# Mutating a nanobody against a bacterial protein-tyrosine-phosphatase

The target is a bacterial protein-tyrosine-phosphatase.

Target sequence: MTQAILMVCLGNICRSPLAEGIMRHLITERGLEEQFTVDSCGTGSWHAGEAPHSGSRRVATQNGISLEGQRSRQLTRQDIVDFDWLVAMDTSNRNGIRHVDEQGLKHERTVLLLDYAGENSPRDVPDPYYEGGFEGVYKLIYRGCEGLLEHILAQS

Starting nanobody, numbered sequentially rather than by an antibody scheme: QVQLVESGGGLVQAGGSLRLSCAASGFTSRIERMHWYRQAPGKEREWVAAINIRVGSTHYADSVKGRFTISRDNAKNTVYLQMNSLKPEDTAVYYCNVGVYFSAGRGYEYWGQGTQVTVSS

Computed backbone of the complex, before any changes:
């Protein structure tokens, strides 16, 4: 059975594209690409159809990760049904997912990425859209994705 | 050689329908997602619709929601855009766009050359 992971931020151009790319990379490194699919979306729709922000593409490329083929889209109610894990970049994103998931169908599987990034991690991935800091954001997301993937694999 | 070929465009009267096709060939990897875009003369390219190939979810721009349907025929590696209740403002060149992912986290984006849709009033 293929497990489906959905990365969620506000605009789906900075943070959740990086998380999607990083998670796909980690899955591919373990030879698990047939067992997983990864996608991303935003709680807002302002950037629908746009490619990832140039800052996210640059930092991903510097680390050997491609974001090509990703396009922003908005979170839908159907995503709650279709995805096994709903992964929020920050607490506002998690609240947005929970607002859409009125019946609580995925309550246990709606998680904060950085809850998996170690004891001293901030709770929220900062939004680099206005102030930058894409390298730091990349590192935080990477740690979160590593821990989350280990968590998912441990649950068999 | 990886290629995307759009077809099915043409001239149609307002209120009519067209079905566009995007045939993908030369792909040795799984196609993860496909998009339709359109570009009217003098305007920026506009996203129209998307399909996630692995989970089957579909998404639409507000301007086409309820009128356009994106779908896939897996056996033919072809994506369709069924366009109903066409309006003159739907006149544009329609492009398909494909994301493809390979081992080691590498991925590529491909664009077709486009197909013209003209909706007369």
């Amino acid at each position: 059975m293929t497990q489906a992971i959905l990365m969620v931020c506000l605009g789906n151009i900075c943070r959740s594209p990086l998380a999607e790319g990083i998670m796909r990379h980690l899955i591919t490194e373990r030879g698990l690409e047939e067992q997983f699919t990864v996608d991303s979306c935003g709680t807002g729709s302002w950037h629908a159809g746009e490619a990832p922000h140039s800052g996210s593409r640059r930092v991903a490329t510097q680390n050997g990760i491609s974001l090509e083929g990703q396009r922003s889209r908005q979170l839908t109610r159907q995503d709650i049904v279709d995805f096994d894990w709903l992964v929020a970049m920050d607490t506002s994103n998690r609240n947005g997912i929970r607002h859409v998931d009125e019946q609580g169908l995925k309550h246990e599987r709606t998680v904060l990425l950085l809850d998996y990034a170690g004891e001293n991690s901030p709770r929220d991935v900062p939004d680099p859209y206005y102030e930058g800091g894409f390298e730091g954001v990349y590192k935080l997301i990477y740690r979160g994705c590593e821990g989350l993937l280990e968590h998912i694999l441990a649950q068999s | 050689q990886v290629q995307l070929v759009e077809s099915g465009g043409g001239l149609v009267q307002a209120g009519g329908s067209l079905r566009l096709s995007c045939a993908a060939s030369g792909f040795t990897s799984r196609i993860e997602r496909m998009h339709w875009y359109r570009q009217a003369p003098g305007k920026e390219r506009e996203w129209v619709a998307a399909i996630n190939i692995r989970v089957g979810s579909t998404h639409y721009a507000d301007s086409v929601k309820g009128r356009f349907t994106i779908s896939r025929d897996n056996a033919k590696n072809t994506v369709y855009l069924q366009m109903n209740s066409l309006k003159p403002e739907d006149t544009a060149v329609y492009y398909c766009n494909v994301g493809v992912y390979f081992s080691a986290g590498r991925g590529y984006e491909y664009w077709g050359q486009g197909t013209q849709v003209t909706v007369s009033s």

All structures and binding changes described here are computed predictions, not measurements.

## R33T and R54Q

The first mutant combines R33T in CDR1 with R54Q in CDR2, and its predicted affinity is far lower than that of the starting nanobody. In the original, the binder's Arg33 forms salt bridges with target Glu20 and Asp39, while its Arg54 rests against target Thr37. Both replacements are shorter and uncharged, and the mutant cannot be placed reliably on the target. Because the mutations come together, neither can be blamed alone. The starting sequence remains the working design, the best so far and the basis for the next mutant.

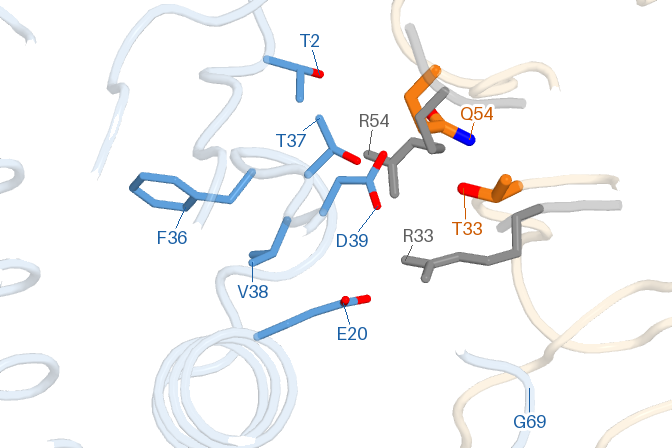
R33T and R54Q near target Glu20, Thr37 and Asp39, with old side chains in gray, new ones in orange and target residues in blue. Dashes in these pictures mark polar contacts in a single prediction; the text counts only contacts that most of the models share.

## R54F

With R54F alone, predicted affinity decreases. Arginine offers target Thr37 a flexible chain with a polar tip, whereas phenylalanine brings a rigid, nonpolar ring. The ring may suit this polar edge of the site poorly, although the mutant's position is too uncertain to confirm that. The binder keeps Arg54.

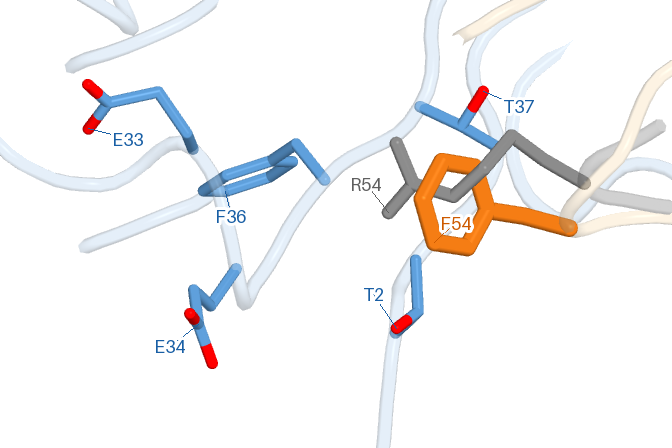
R54F with target Glu33, Glu34, Phe36 and Thr37.

## R106S

The CDR3 mutation R106S leaves predicted affinity essentially unchanged. The binder's Arg106 only grazes target Ser66, and serine makes no consistent contact at all. A side chain this peripheral apparently contributes little, even when it is large and charged. The mutation is not adopted.

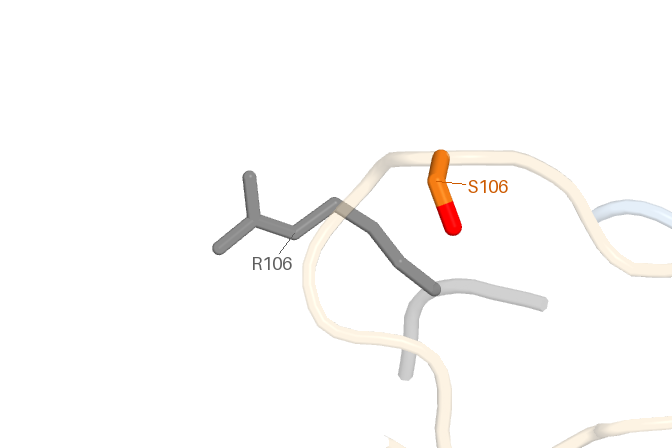
R106S, with the old binder superimposed on the new pose and no target residue near enough to draw.

## N52R

Predicted affinity decreases sharply with N52R, in CDR2. The binder's Asn52 hydrogen-bonds to target Asp39, and an arginine might seem able to turn that bond into a salt bridge. Instead, the mutant has no dependable binding orientation. Arginine is probably too long for a gap that asparagine already spans, and it adds a positive charge close to the binder's Arg33. Asn52 stays.

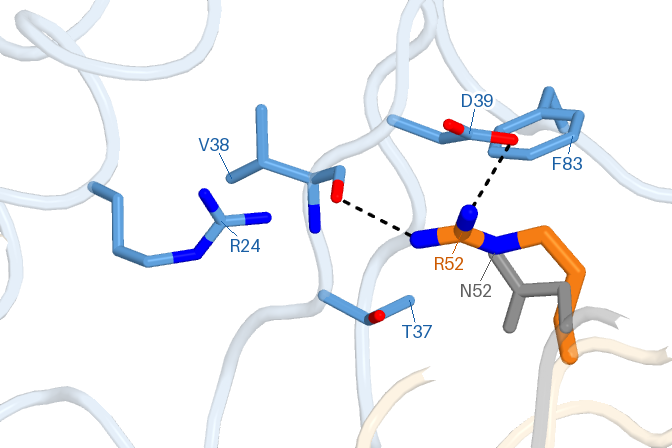
N52R with target Arg24, Thr37, Val38, Asp39 and Phe83.

## N97Q

N97Q lengthens a side chain at the base of CDR3 by one methylene group, and predicted affinity increases. The binder's Asn97 has no lasting contact with the target, but Gln97 hydrogen-bonds to the backbone of target Gly69. The extra length seems to bring the same amide chemistry within reach of a partner. Elsewhere, binder Arg33 now packs against target Asp39, and binder Tyr101 against target Glu68. This mutant becomes the working design.

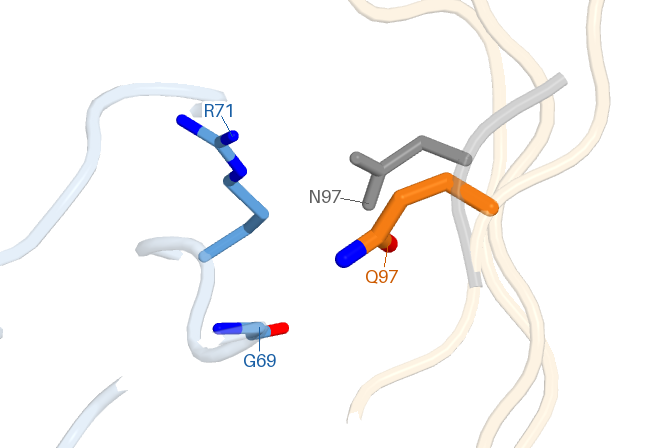
N97Q with target Gly69 and Arg71.

## R33F

For R33F, predicted affinity is much lower than for the working design. The binder's Arg33 pairs with target Glu20 and Asp39 and hydrogen-bonds to the backbone of target Val38, though it also lies near the like-charged target Arg24. Phenylalanine removes that repulsion but can make none of the polar interactions, and no trustworthy pose emerges. A bulky hydrophobic ring is likely a poor neighbour for these charged groups. The mutation is dropped.

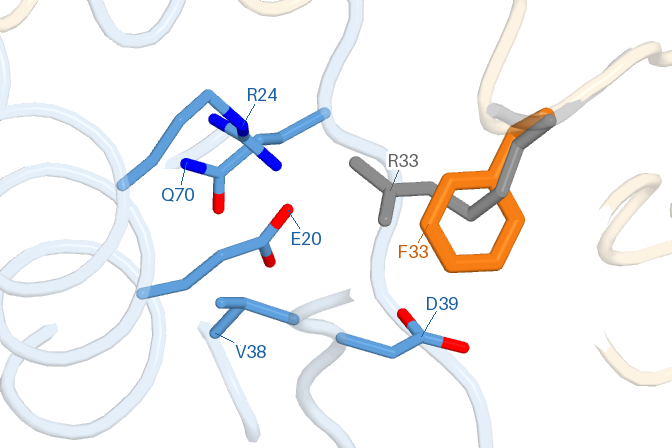
R33F, superimposed on the earlier design's pose, with target Glu20, Arg24, Val38 and Asp39.

## S57I

The CDR2 mutation S57I brings a large decrease in predicted affinity. The binder's Ser57 lies against target Asp82, and isoleucine extends that contact to target Phe83. Its neighbours pay a price, however: binder Val55 loses Phe83, and binder Arg54 and Trp47 lose their packing on target Thr37 and Gly49, respectively. New contacts from binder Asn52 to target Thr37 and from binder Val55 to target Thr2 do not appear to compensate. The branched side chain may displace a loop that already fits, so Ser57 is retained.

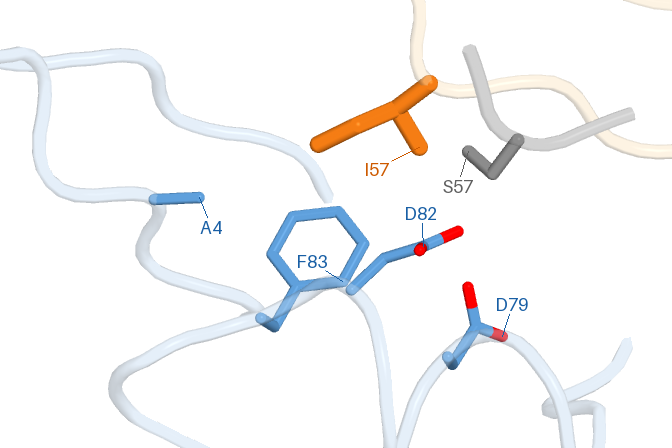
S57I with target Ala4, Asp79, Asp82 and Phe83.

## V55A and S57G

When V55A and S57G shrink two side chains in the same loop, predicted affinity is again far lower. In the working design, Val55 touches target Phe83 and Ser57 touches target Asp82. The double mutant has no well-defined position on the target. Lost hydrophobic packing and the added flexibility of glycine are both plausible causes, and this mutant cannot separate them. Neither mutation is kept.

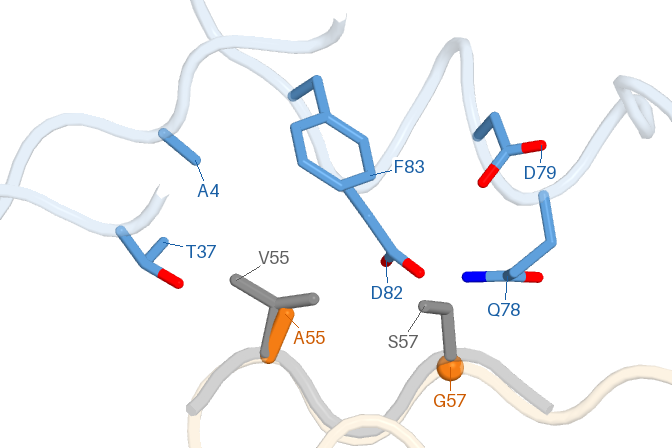
V55A and S57G with target Thr37, Asp79, Asp82 and Phe83.

## E32Y

E32Y, in CDR1, decreases predicted affinity substantially. The binder's Glu32 hydrogen-bonds to target Thr37, whereas tyrosine bonds to target Glu20 and Arg24 and packs against the latter. The surroundings shift too: binder Arg30 switches its salt bridge from target Glu34 to Glu33, binder Arg54 loses a bond to the backbone of target Phe36, and binder Tyr101 gains packing on target His25 and Thr28. With gains as well as losses, the contacts do not clearly explain so large a decline, though the hold on the target strand around Thr37 may matter. Glu32 remains.

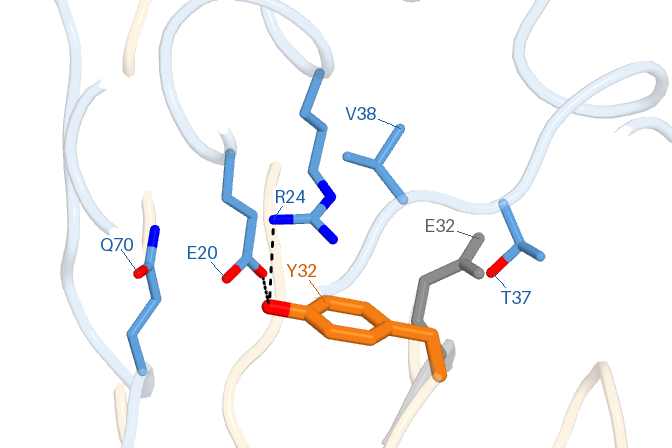
E32Y with target Glu20, Arg24, Thr37 and Val38.

## G107S

Predicted affinity is higher with G107S, in CDR3. In the working design, Gly107 only brushes target Ser66 and Glu68. Serine hydrogen-bonds to target Ser66 through both its backbone and its side chain, and also bonds to the backbone of target Glu68. Binder Tyr101 gives up target Glu68 and packs on target Thr28, while binder Arg30 engages target Glu33. The benefit could come from the new bonds, or from replacing a flexible glycine with a residue that steadies the loop. Ser107 joins Gln97 in the working design.

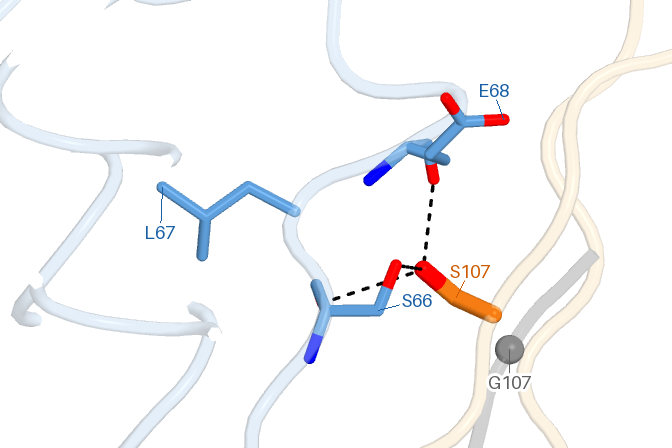
G107S with target Ser66, Leu67 and Glu68.

## S107N

At the same position, S107N makes predicted affinity much lower. Asparagine packs against target Ser66 and Glu68, but of serine's hydrogen bonds it keeps only one to the Ser66 backbone. Distant bonds also disappear, including those from binder Tyr37 to the backbone of target Gly49 and from binder Asn52 to target Asp39. This suggests that the larger side chain nudges the whole nanobody out of alignment. The working design keeps serine.

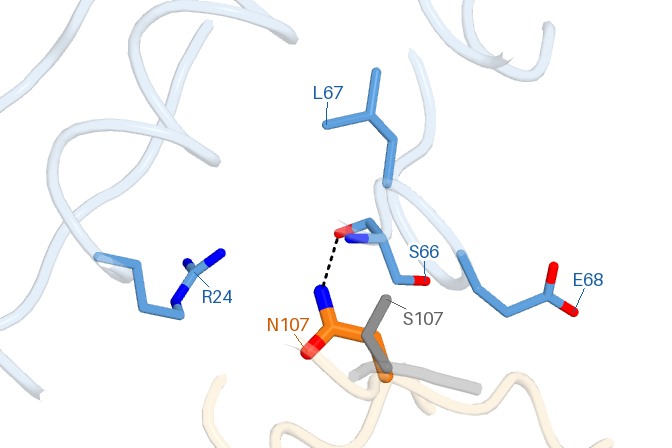
S107N with target Arg24, Ser66, Leu67 and Glu68.

## S107A

With S107A, predicted affinity is about the same as with serine. Alanine has no hydroxyl, yet it preserves the backbone hydrogen bond to target Ser66 and packs against that residue. The hydroxyl therefore seems dispensable. Taken together, the variants suggest that binder position 107 needs a small side chain, with glycine offering too little and asparagine too much. With no clear gain from alanine, Ser107 stays.

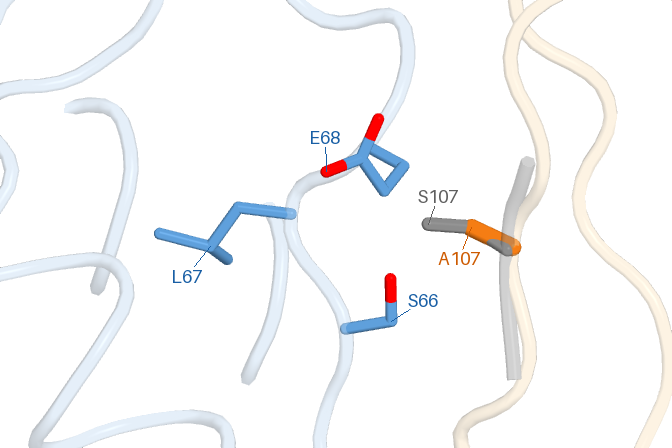
S107A with target Ser66, Leu67 and Glu68.

## R30G and S103G

Combining R30G in CDR1 with S103G in CDR3 increases predicted affinity. The binder's Arg30 packs against target Glu33 and bonds to its backbone, and glycine gives up both contacts. Binder position 103 only skims target Thr28, before and after. Meanwhile, binder Ser107 trades some hydrogen bonding with target Ser66 for packing. These contacts do not account for the improvement. Glycine may let either loop relax, but neither mutation is tested alone, and both pass into the working design.

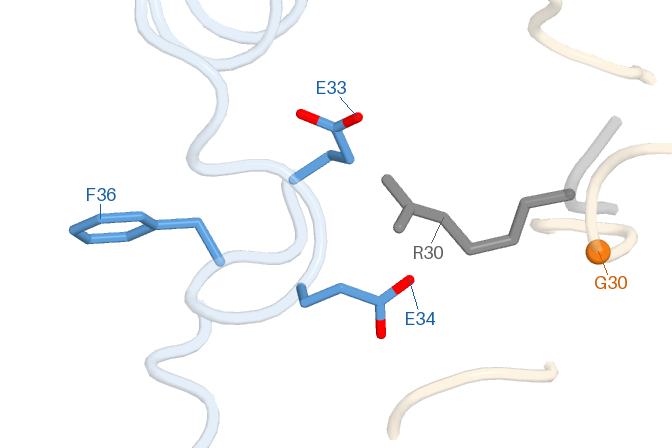
R30G with target Glu33, Glu34 and Phe36.

## H59V

A steep decrease in predicted affinity follows H59V, in CDR2. The binder's His59 hydrogen-bonds to target Arg73 and packs against both Arg73 and Thr76. Valine, shorter and nonpolar, retains only the packing on Arg73. In addition, binder Tyr37 loses its hold on target Gly49, binder His35 moves from target Arg71 to Gly69, and binder Trp47 picks up Arg71. Histidine's flat, polar ring thus appears to help seat the neighbouring framework, and it is retained.

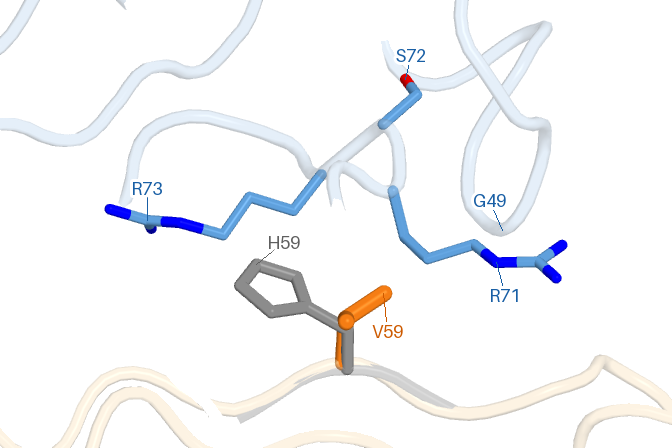
H59V, with the old binder superimposed on the new pose, beside target Gly49, Arg71, Ser72 and Arg73.

## R33N

With R33N, predicted affinity increases. The binder loses its salt bridges from Arg33 to target Glu20 and Asp39, but also the repulsion from target Arg24, and Asn33 still hydrogen-bonds to Asp39. Binder Glu32 now packs against target Val38 and Asp39, despite sharing the latter's charge, while binder Arg54 loses its bond to the backbone of target Phe36.

A compact, neutral amide may let CDR1 sit closer while still satisfying Asp39. Phenylalanine could not supply that bond. Threonine is also small and polar, but it has less reach and was tested only alongside R54Q, in an earlier background. R33N enters the working design.

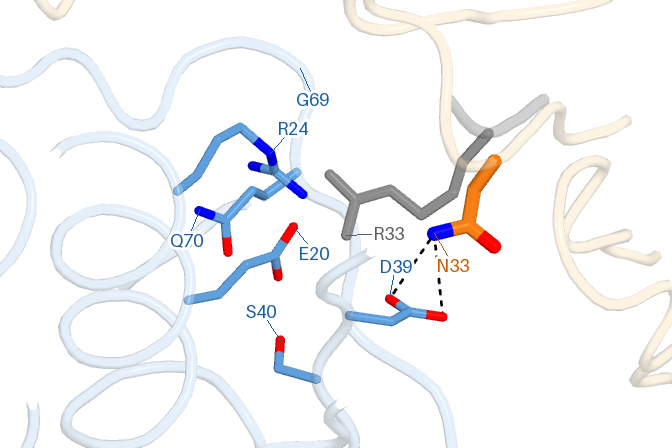
R33N with target Glu20, Arg24, Asp39 and Gly69.

## The resulting design

The best design carries R30G, R33N, N97Q, S103G and G107S. Its predicted affinity is far higher than that of the starting nanobody, and its interface is modelled with confidence.

Final sequence: QVQLVESGGGLVQAGGSLRLSCAASGFTSGIENMHWYRQAPGKEREWVAAINIRVGSTHYADSVKGRFTISRDNAKNTVYLQMNSLKPEDTAVYYCQVGVYFGAGRSYEYWGQGTQVTVSS

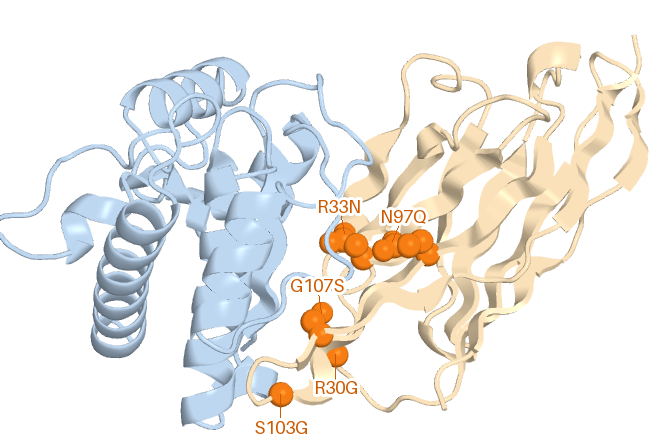
The whole final complex, with the target in pale blue, the binder in pale orange and the side chains that differ from the start as orange spheres.

## What the target wants from a binder

Along the target strand from Thr37 to Asp39, the predictions favor polar side chains of the right length. Binder Asn33 and Asn52 both hydrogen-bond to Asp39, while Glu32 and Arg54 engage Thr37. Aromatic rings at binder positions 32, 33 and 54 are disfavored, as is arginine at 52. Salt bridges from position 33 appear unnecessary.

At the target loop from Ser66 to Gly69, the predictions favor glutamine at binder position 97, which reaches the backbone, and serine or alanine at 107, but not the larger asparagine. Binder position 106 seems to matter little, and glycines at 30 and 103 are favored as a pair.

On the CDR2 side, the predictions favor keeping His59 against target Arg73, and Val55 and Ser57 beside target Asp82 and Phe83. Valine at 59, isoleucine at 57 and trimming 55 and 57 together are best avoided. The binder's His35, Tyr37, Trp47 and Glu109 hold the target surface around Gly49 and Arg71, and its Tyr101 rests on target Arg24 and Thr28, although no mutant tests these residues. Throughout, the predictions favor side chains that fit the available space over bulkier ones that gain local contacts while disturbing their neighbours.